# A minibinder against a Niemann-Pick type C2-like protein

Target sequence: MALYSSLLFAAFLGCGLAEFNVVTTRLCREVDASACTVNEVRIDPCVNSRLCHLKKGKNAKVSFDFTPQFSTTKLKTGLFGLKNGAEIPFDALYNADACTLTSCPTEAGKTQTLDFSLHIGKKLPTGNFEFKWKLWNEDNESQMCCYRTNVRLV

Starting binder sequence: NIFDRLKELSKELNGPQAKELGKQLFEKQKAEFENDDSLSPAKRARLIESLEKHYQVFLRKHKAAAAEGLEAQRQVFRKWVSIVDFIDGMSDQ

A model of the two together, with the target as the first chain:
């Protein structure tokens, strides 16, 4: 009797576990959610999905799935750090060509993945920050994907 | 670092001193960006614009905090120091 229970438990766990490094996100206030869905955001390393601890001087690998409701060959991206009401872009992703990080052209309704390795500079202050990630059609900036996530720099 | 020391010093500042030191911090940081040859002209301009925007916010909040008392003005100053520290750190990103 105990042997059957152990096998069922192991089989159930093997089927149900898939979401390591998936992080909690919020929609940006400046976008219409109908233009794009950000389906899942993954950050490595991240143990606390609601507040990723990222080490200064190290890289954080970011991967996210999004479903744009627009087609474009001119997908742009920007990453912003937010602290105390200040919003400052990362140079590595300032009006950058997102087609180097994900498939282009986009196709309306088709989910695709963006990957990027972000270096966390040692000059950044320790503490809580928010990261905001934007993707947009260069030819129509209202066609935008945008999410925010909380991080702690250590 | 200088930003941590400024926050500690804030415990000894009165309202006019916090305003004056906030101005000096702005001027020093702006000069550092203006003299940093490693910054592209576009990046320098963006950093200075953000610094100027948030300096004006500091001045408005410092003035408004006067009605709430000295500790409120000190908190406004510490928040301004934190913003400058952040902008300075992001300049290397």

The target is a Niemann-Pick disease type-C2 like protein from Obtectomera, and the binder is a helical miniprotein of 93 residues. The site spans target strands and loops from Gly81 to Tyr94 and from His119 to Phe129. It offers nonpolar surface at Ile88, Phe90, Leu124, Pro125 and Phe129, and polar groups at Asn84, Asp91 and Lys123. The binder meets it with helices 3 and 4 and its C-terminal residue.

All structures and binding effects here are model predictions, so experiments might show something different. Each candidate is made from, and compared with, the best design so far, called the parent.

## 1. K79Q + F86D

Both changes lie in binder helix 4, where Lys79 rests against target Asn84 and Phe86 covers target Gly81, Leu82, Lys83, Ala86, Ile88 and Phe129. The pair is computed to be strongly unfavorable, and the starting design remains the parent. No reliable bound arrangement emerges. Placing a carboxylate on a largely nonpolar patch is a likely cause, although the two changes are not separated here.

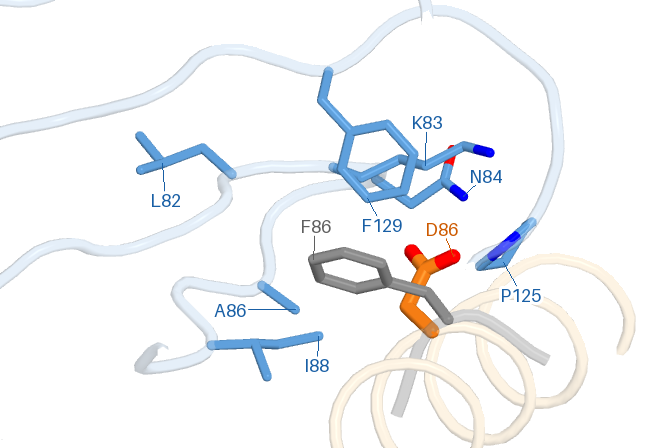
F86D beside target Ala86, Ile88 and Phe129, with the old side chain gray, the new one orange and target residues blue. Here and below, any dashes link polar atoms that lie close in one sampled model; some don't hold up in repeat predictions, and the text doesn't count them.

## 2. I87W + Q93F

Binder Ile87, in helix 4, touches target Ile88. The terminal Gln93 lies against target Phe90 and Leu124 and hydrogen-bonds to the backbone of target Asp91, His119 and Gly121. This candidate is computed to be highly unfavorable and is dropped. It cannot be placed on the target with confidence. Either larger ring might crowd the interface, and phenylalanine cannot make glutamine's side-chain hydrogen bonds.

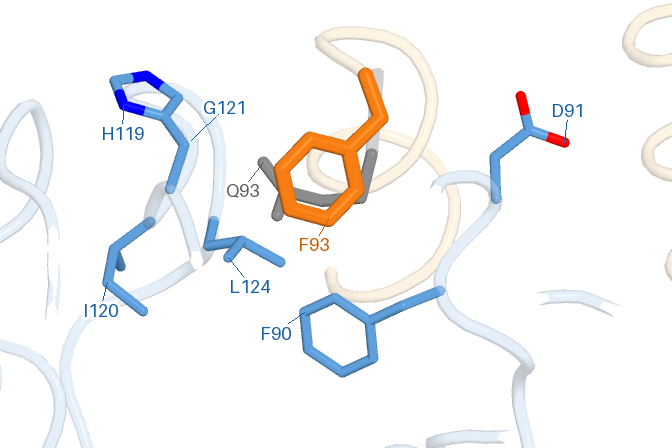
Q93F among target Phe90, His119, Gly121 and Leu124.

## 3. S82E

Ser82, in binder helix 4, only grazes target Asn84. The change is computed to be favorable, and the candidate becomes the parent. Glu82 forms a hydrogen bond with Asn84, probably because the longer side chain reaches an amide that serine could not engage well.

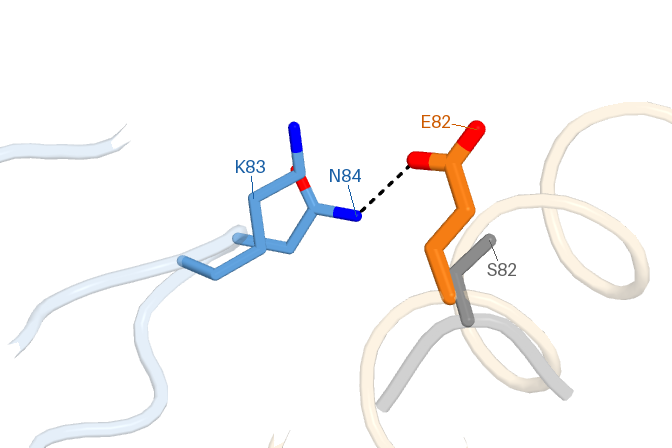
S82E next to target Lys83 and Asn84.

## 4. M90W

Met90, in binder helix 4, nestles among target Ile88, Phe90 and Leu124. Tryptophan here is computed to be very unfavorable, so methionine stays. The indole keeps those partners, adds target Gly81 and Pro89, and hydrogen-bonds to the Pro89 backbone, while binder Lys43 loses its salt bridge to target Asp91. Extra contacts need not mean a better fit: the rigid ring may shift the binder where flexible methionine adapts.

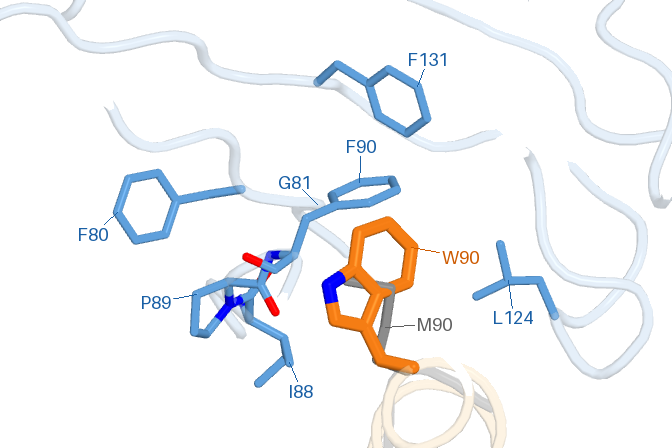
M90W with target Gly81, Ile88, Pro89, Phe90 and Leu124.

## 5. R46V

Arg46, in binder helix 3, forms a salt bridge with target Asp91 and leans on target Tyr94. The effect is computed to be about neutral, and the parent is kept. Val46 touches target Pro89. Binder Ala42 and Leu47 gain contact with target Tyr94 and Ile88 respectively, and binder Lys43 bonds to the Pro89 backbone. These gains may offset the lost salt bridge and two further losses, binder Glu82 from target Asn84 and binder Phe86 from target Ile88.

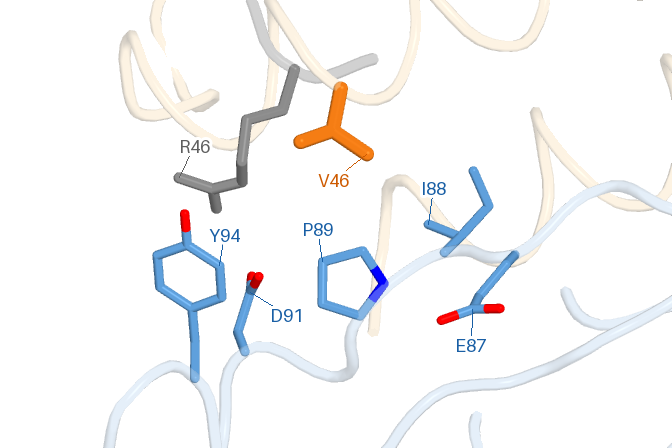
R46V near target Pro89, Asp91 and Tyr94.

## 6. Q93H

Binder Gln93 joins the chain's end to target Phe90, Leu124 and the nearby backbone. Histidine is computed to make little difference and is not adopted. His93 merely brushes target Asp91 and Ala92, while binder Phe86 gains contact with target Pro125. The glutamine's hydrogen bonds therefore seem less important than they look, as can happen at a mobile terminus.

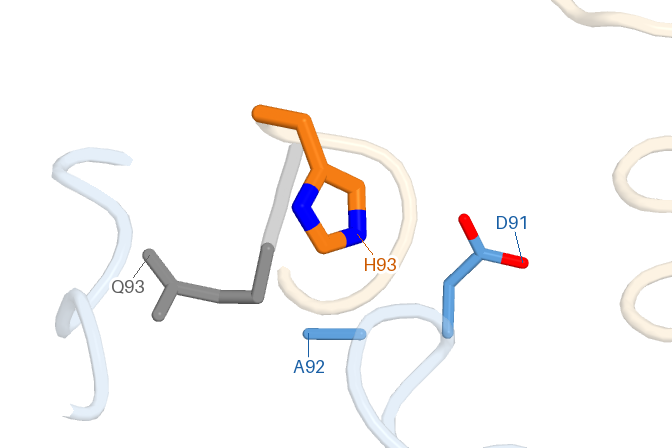
Q93H near target Asp91 and Ala92, with the old binder superimposed on the new pose.

## 7. R46V + F86M

Binder Arg46 engages target Asp91 and Tyr94, and binder Phe86 spans the patch around target Ile88 and Phe129. Together the changes are computed to be unfavorable, leaving the parent in place. Val46 touches Tyr94, Met86 retains only target Gly81, Ile88 and Phe129, and binder Gln93 loses its backbone bond to Asp91. Since R46V alone is neutral, suspicion falls on methionine or on the combination. A flexible, unbranched chain may fill this patch less firmly.

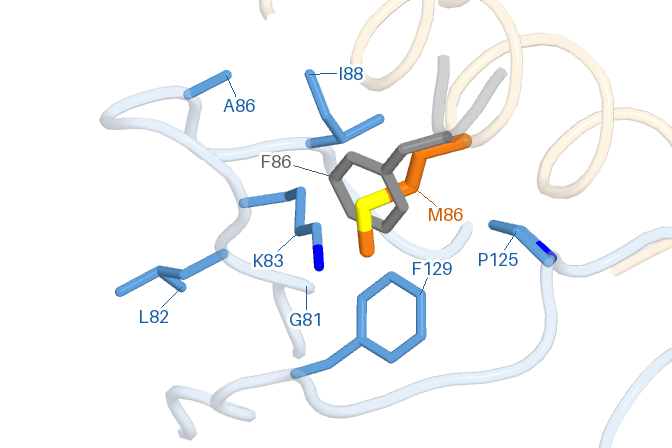
F86M against target Gly81, Ile88 and Phe129.

## 8. E82L + Q93L

Binder Glu82 hydrogen-bonds to target Asn84, and binder Gln93 to the target backbone beside Phe90 and Leu124. The two leucines are computed to be strongly unfavorable and are discarded. The prediction yields no dependable complex. Removing polar side chains at both positions may be too costly, but neither change can be singled out.

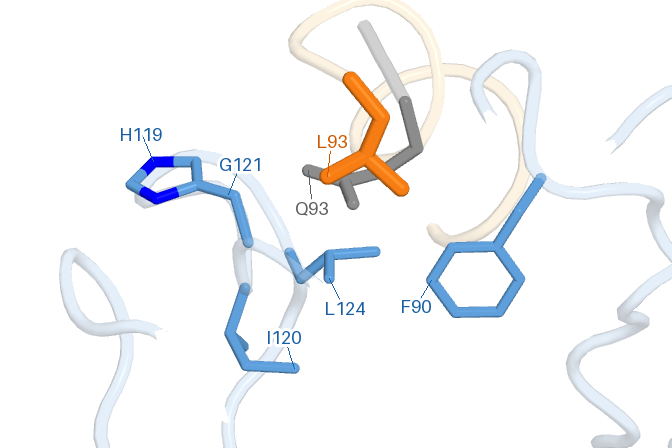
Q93L beside target Phe90, His119, Gly121 and Leu124.

## 9. A67E + F86L

Ala67, in binder helix 3, has no lasting contact with the target, whereas binder Phe86 lies across the strands bearing target Ile88 and Phe129. This pair is computed to be favorable, and both changes pass into the parent.

Leu86 contacts target Ile88, Pro125 and Phe129, and Glu67 stays off the interface. Binder Glu82 now also touches target Lys83, and binder Ser91 bonds to target Lys123. Target Asp91 loses its salt bridge with binder Lys43 and its backbone bond with binder Gln93. A compact, branched leucine may let the helix settle better, though an indirect contribution from Glu67 cannot be excluded.

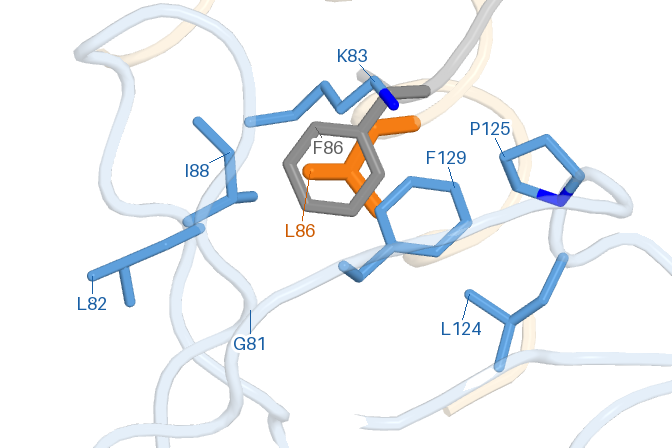
F86L against target Ile88, Pro125 and Phe129.

## 10. D92H + Q93F

Asp92, at the end of binder helix 4, touches target Lys123. Binder Gln93 contacts target Phe90 and Leu124 and now bonds to the backbone of target Ala92, His119 and Gly121. The result is computed to be highly unfavorable, and the parent stands.

His92 hydrogen-bonds to Lys123, and Phe93 lies on target Phe90, Asp91 and Ala92 without glutamine's bonds. Binder Lys43 regains its salt bridge, but binder Ser91 loses its bond to Lys123. Both candidates carrying Phe93 fare badly, which suggests that this ring fits poorly, although it is never tested alone.

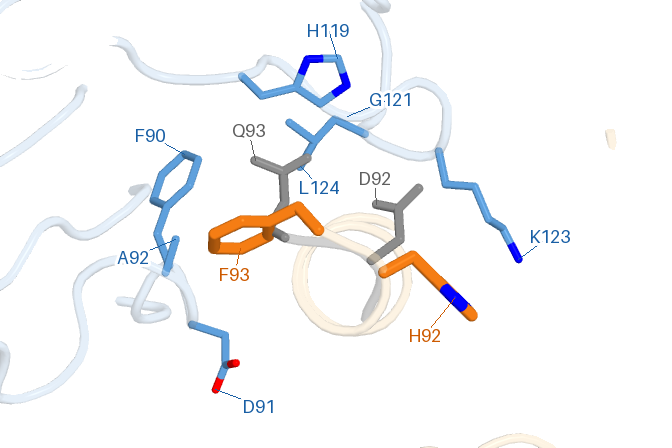
D92H + Q93F with target Phe90, Asp91, Ala92 and Lys123.

## 11. H54Y

His54, in binder helix 3, touches target Ala86. Tyrosine is computed to be favorable and is carried forward. Tyr54 keeps that contact, adds target Ile88 and hydrogen-bonds to the backbone of target Glu87. The longer aromatic side chain appears to suit this strand, offering a ring to its nonpolar side chains and a hydroxyl to its backbone.

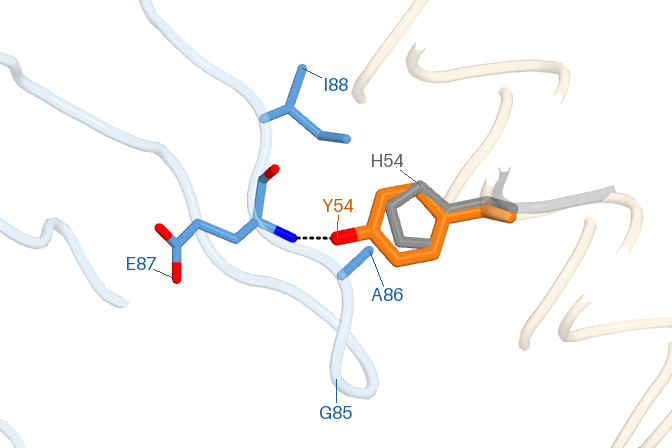
H54Y along target Ala86, Glu87 and Ile88.

## 12. G89E

Gly89, in binder helix 4, makes only glancing contact with target Lys123 and Leu124. The change is computed to be unfavorable and is set aside. Glu89 presses against target Lys123 and Pro125, and neighboring binder residues pick up contacts with target Gly81, Lys83 and Lys123. However, binder Asp85 and Leu86 both leave Pro125, and Leu86 also leaves target Phe129. The added side chain probably displaces the helix from this patch.

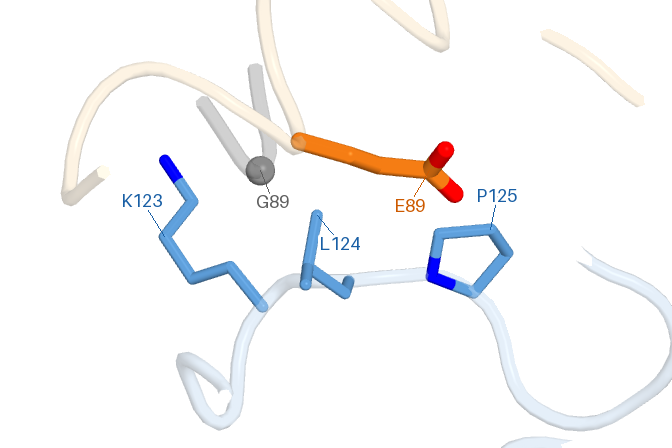
G89E facing target Lys123, Leu124 and Pro125.

## 13. G89Q

The same binder glycine, close to target Lys123 and Leu124, now receives an uncharged side chain. Glutamine too is computed to be unfavorable, so Gly89 remains. Gln89 meets target Lys123 and Pro125 and, despite gains nearby, the same contacts with target Pro125 and Phe129 disappear. The shared pattern points to bulk rather than charge.

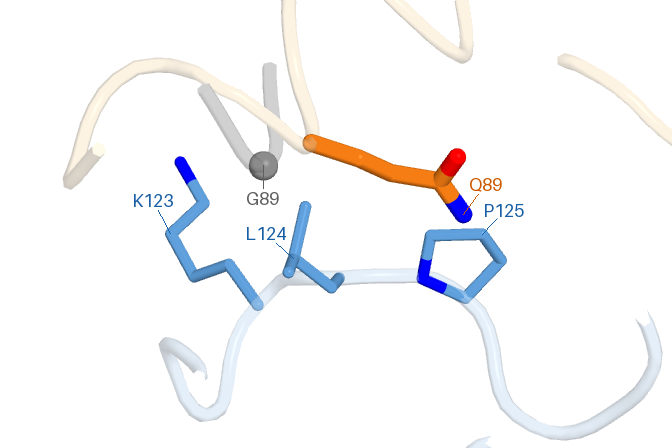
G89Q facing target Lys123, Leu124 and Pro125.

## 14. K79D

Binder Lys79 rests on target Asn84 and, in this parent, also makes a backbone hydrogen bond to it. Reversing the charge is computed to be essentially neutral, and lysine is retained. Asp79 preserves both interactions, and binder Met90 gains contact with target Pro89. A backbone bond needs no particular side chain, which may explain the tolerance and makes F86D the likelier culprit in candidate 1.

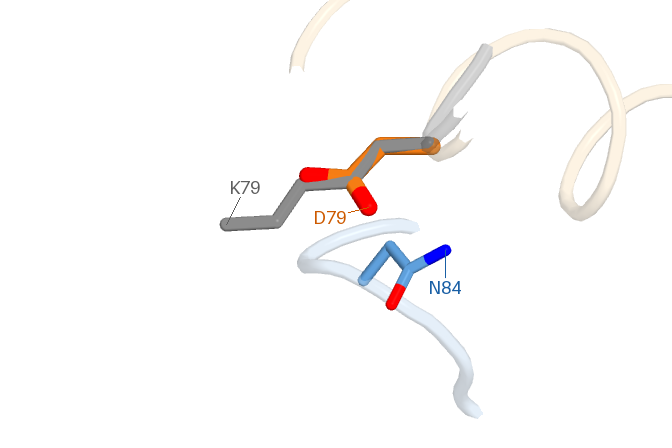
K79D beside target Asn84.

## 15. Q93V

Binder Gln93 sits against target Phe90 and Leu124 while bonding to the target backbone. With valine, predicted binding is about unchanged, and the parent is kept. Val93 holds both nonpolar contacts and makes backbone bonds with target Asp91 and Ala92. Binder Asp92 gains bonds to the backbone of target Lys122 and Lys123, perhaps compensating for those lost at target His119 and Gly121.

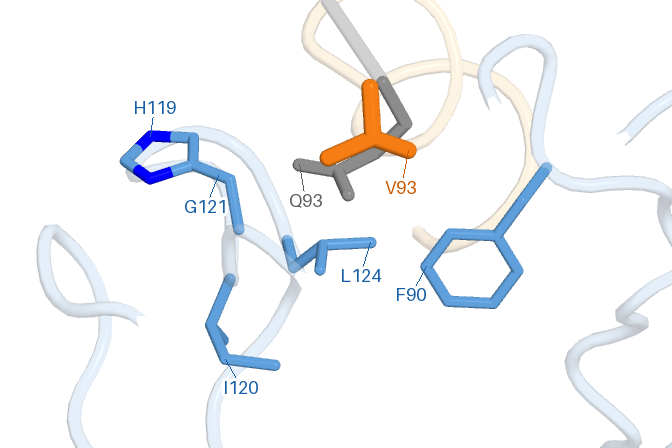
Q93V among target Phe90, His119, Gly121 and Leu124.

## 16. D88S

Asp88, in binder helix 4, forms a salt bridge with target Lys123. Serine is computed to be neither favorable nor unfavorable and is not taken up. Ser88 has no persistent partner, binder Ser91 loses its bond to Lys123, and binder Met90 trades target Leu124 for Pro89. The contacts do not explain why these losses cost so little.

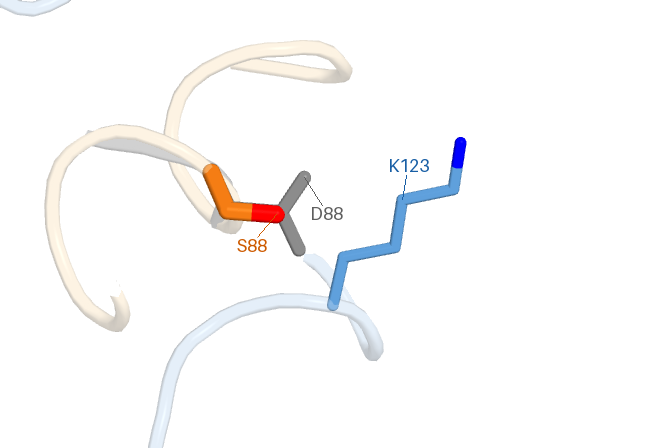
D88S near target Lys123.

## What this target wants from a binder

The best design is candidate 11, carrying H54Y + A67E + S82E + F86L. Relative to the start, this set is computed to be strongly favorable, and its interface is predicted with confidence.

Best binder sequence: NIFDRLKELSKELNGPQAKELGKQLFEKQKAEFENDDSLSPAKRARLIESLEKYYQVFLRKHKAAAEEGLEAQRQVFRKWVEIVDLIDGMSDQ

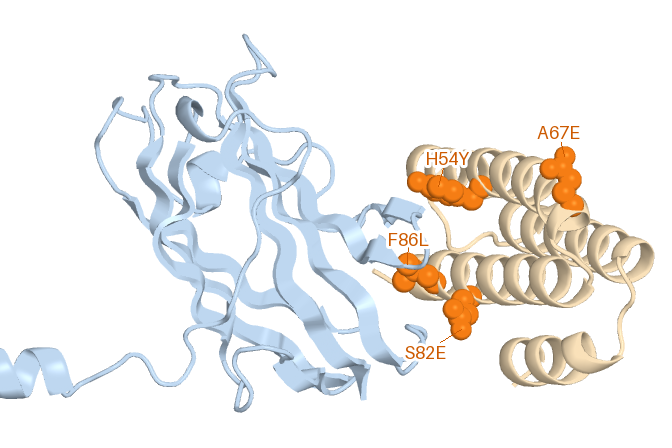
The whole complex, with the target pale blue, the binder pale orange and the side chains changed from the start as orange spheres.

The predictions favor a nonpolar face on binder helix 4, with Leu86, Ile87 and Met90 covering target Ile88, Phe90, Leu124, Pro125 and Phe129. Medium-sized hydrophobic side chains suit this face, and glycine at binder position 89 appears to leave room for a close approach. At the rim, the predictions favor side chains long enough to hydrogen-bond: binder Glu82 to target Asn84, and binder Tyr54 to the backbone of target Glu87.

Binder positions 46, 79 and 88 tolerate the single changes tried, and position 93 accepts glutamine, histidine or valine. The predictions disfavor tryptophan at 90 and glutamate or glutamine at 89. On the weaker evidence of paired changes, they also argue against aspartate or methionine at 86 and phenylalanine at 93, while I87W, E82L, D92H and Q93L appear only in strongly unfavorable pairs. Overall, they favor a close fit on the nonpolar patch over extra contacts that disturb it.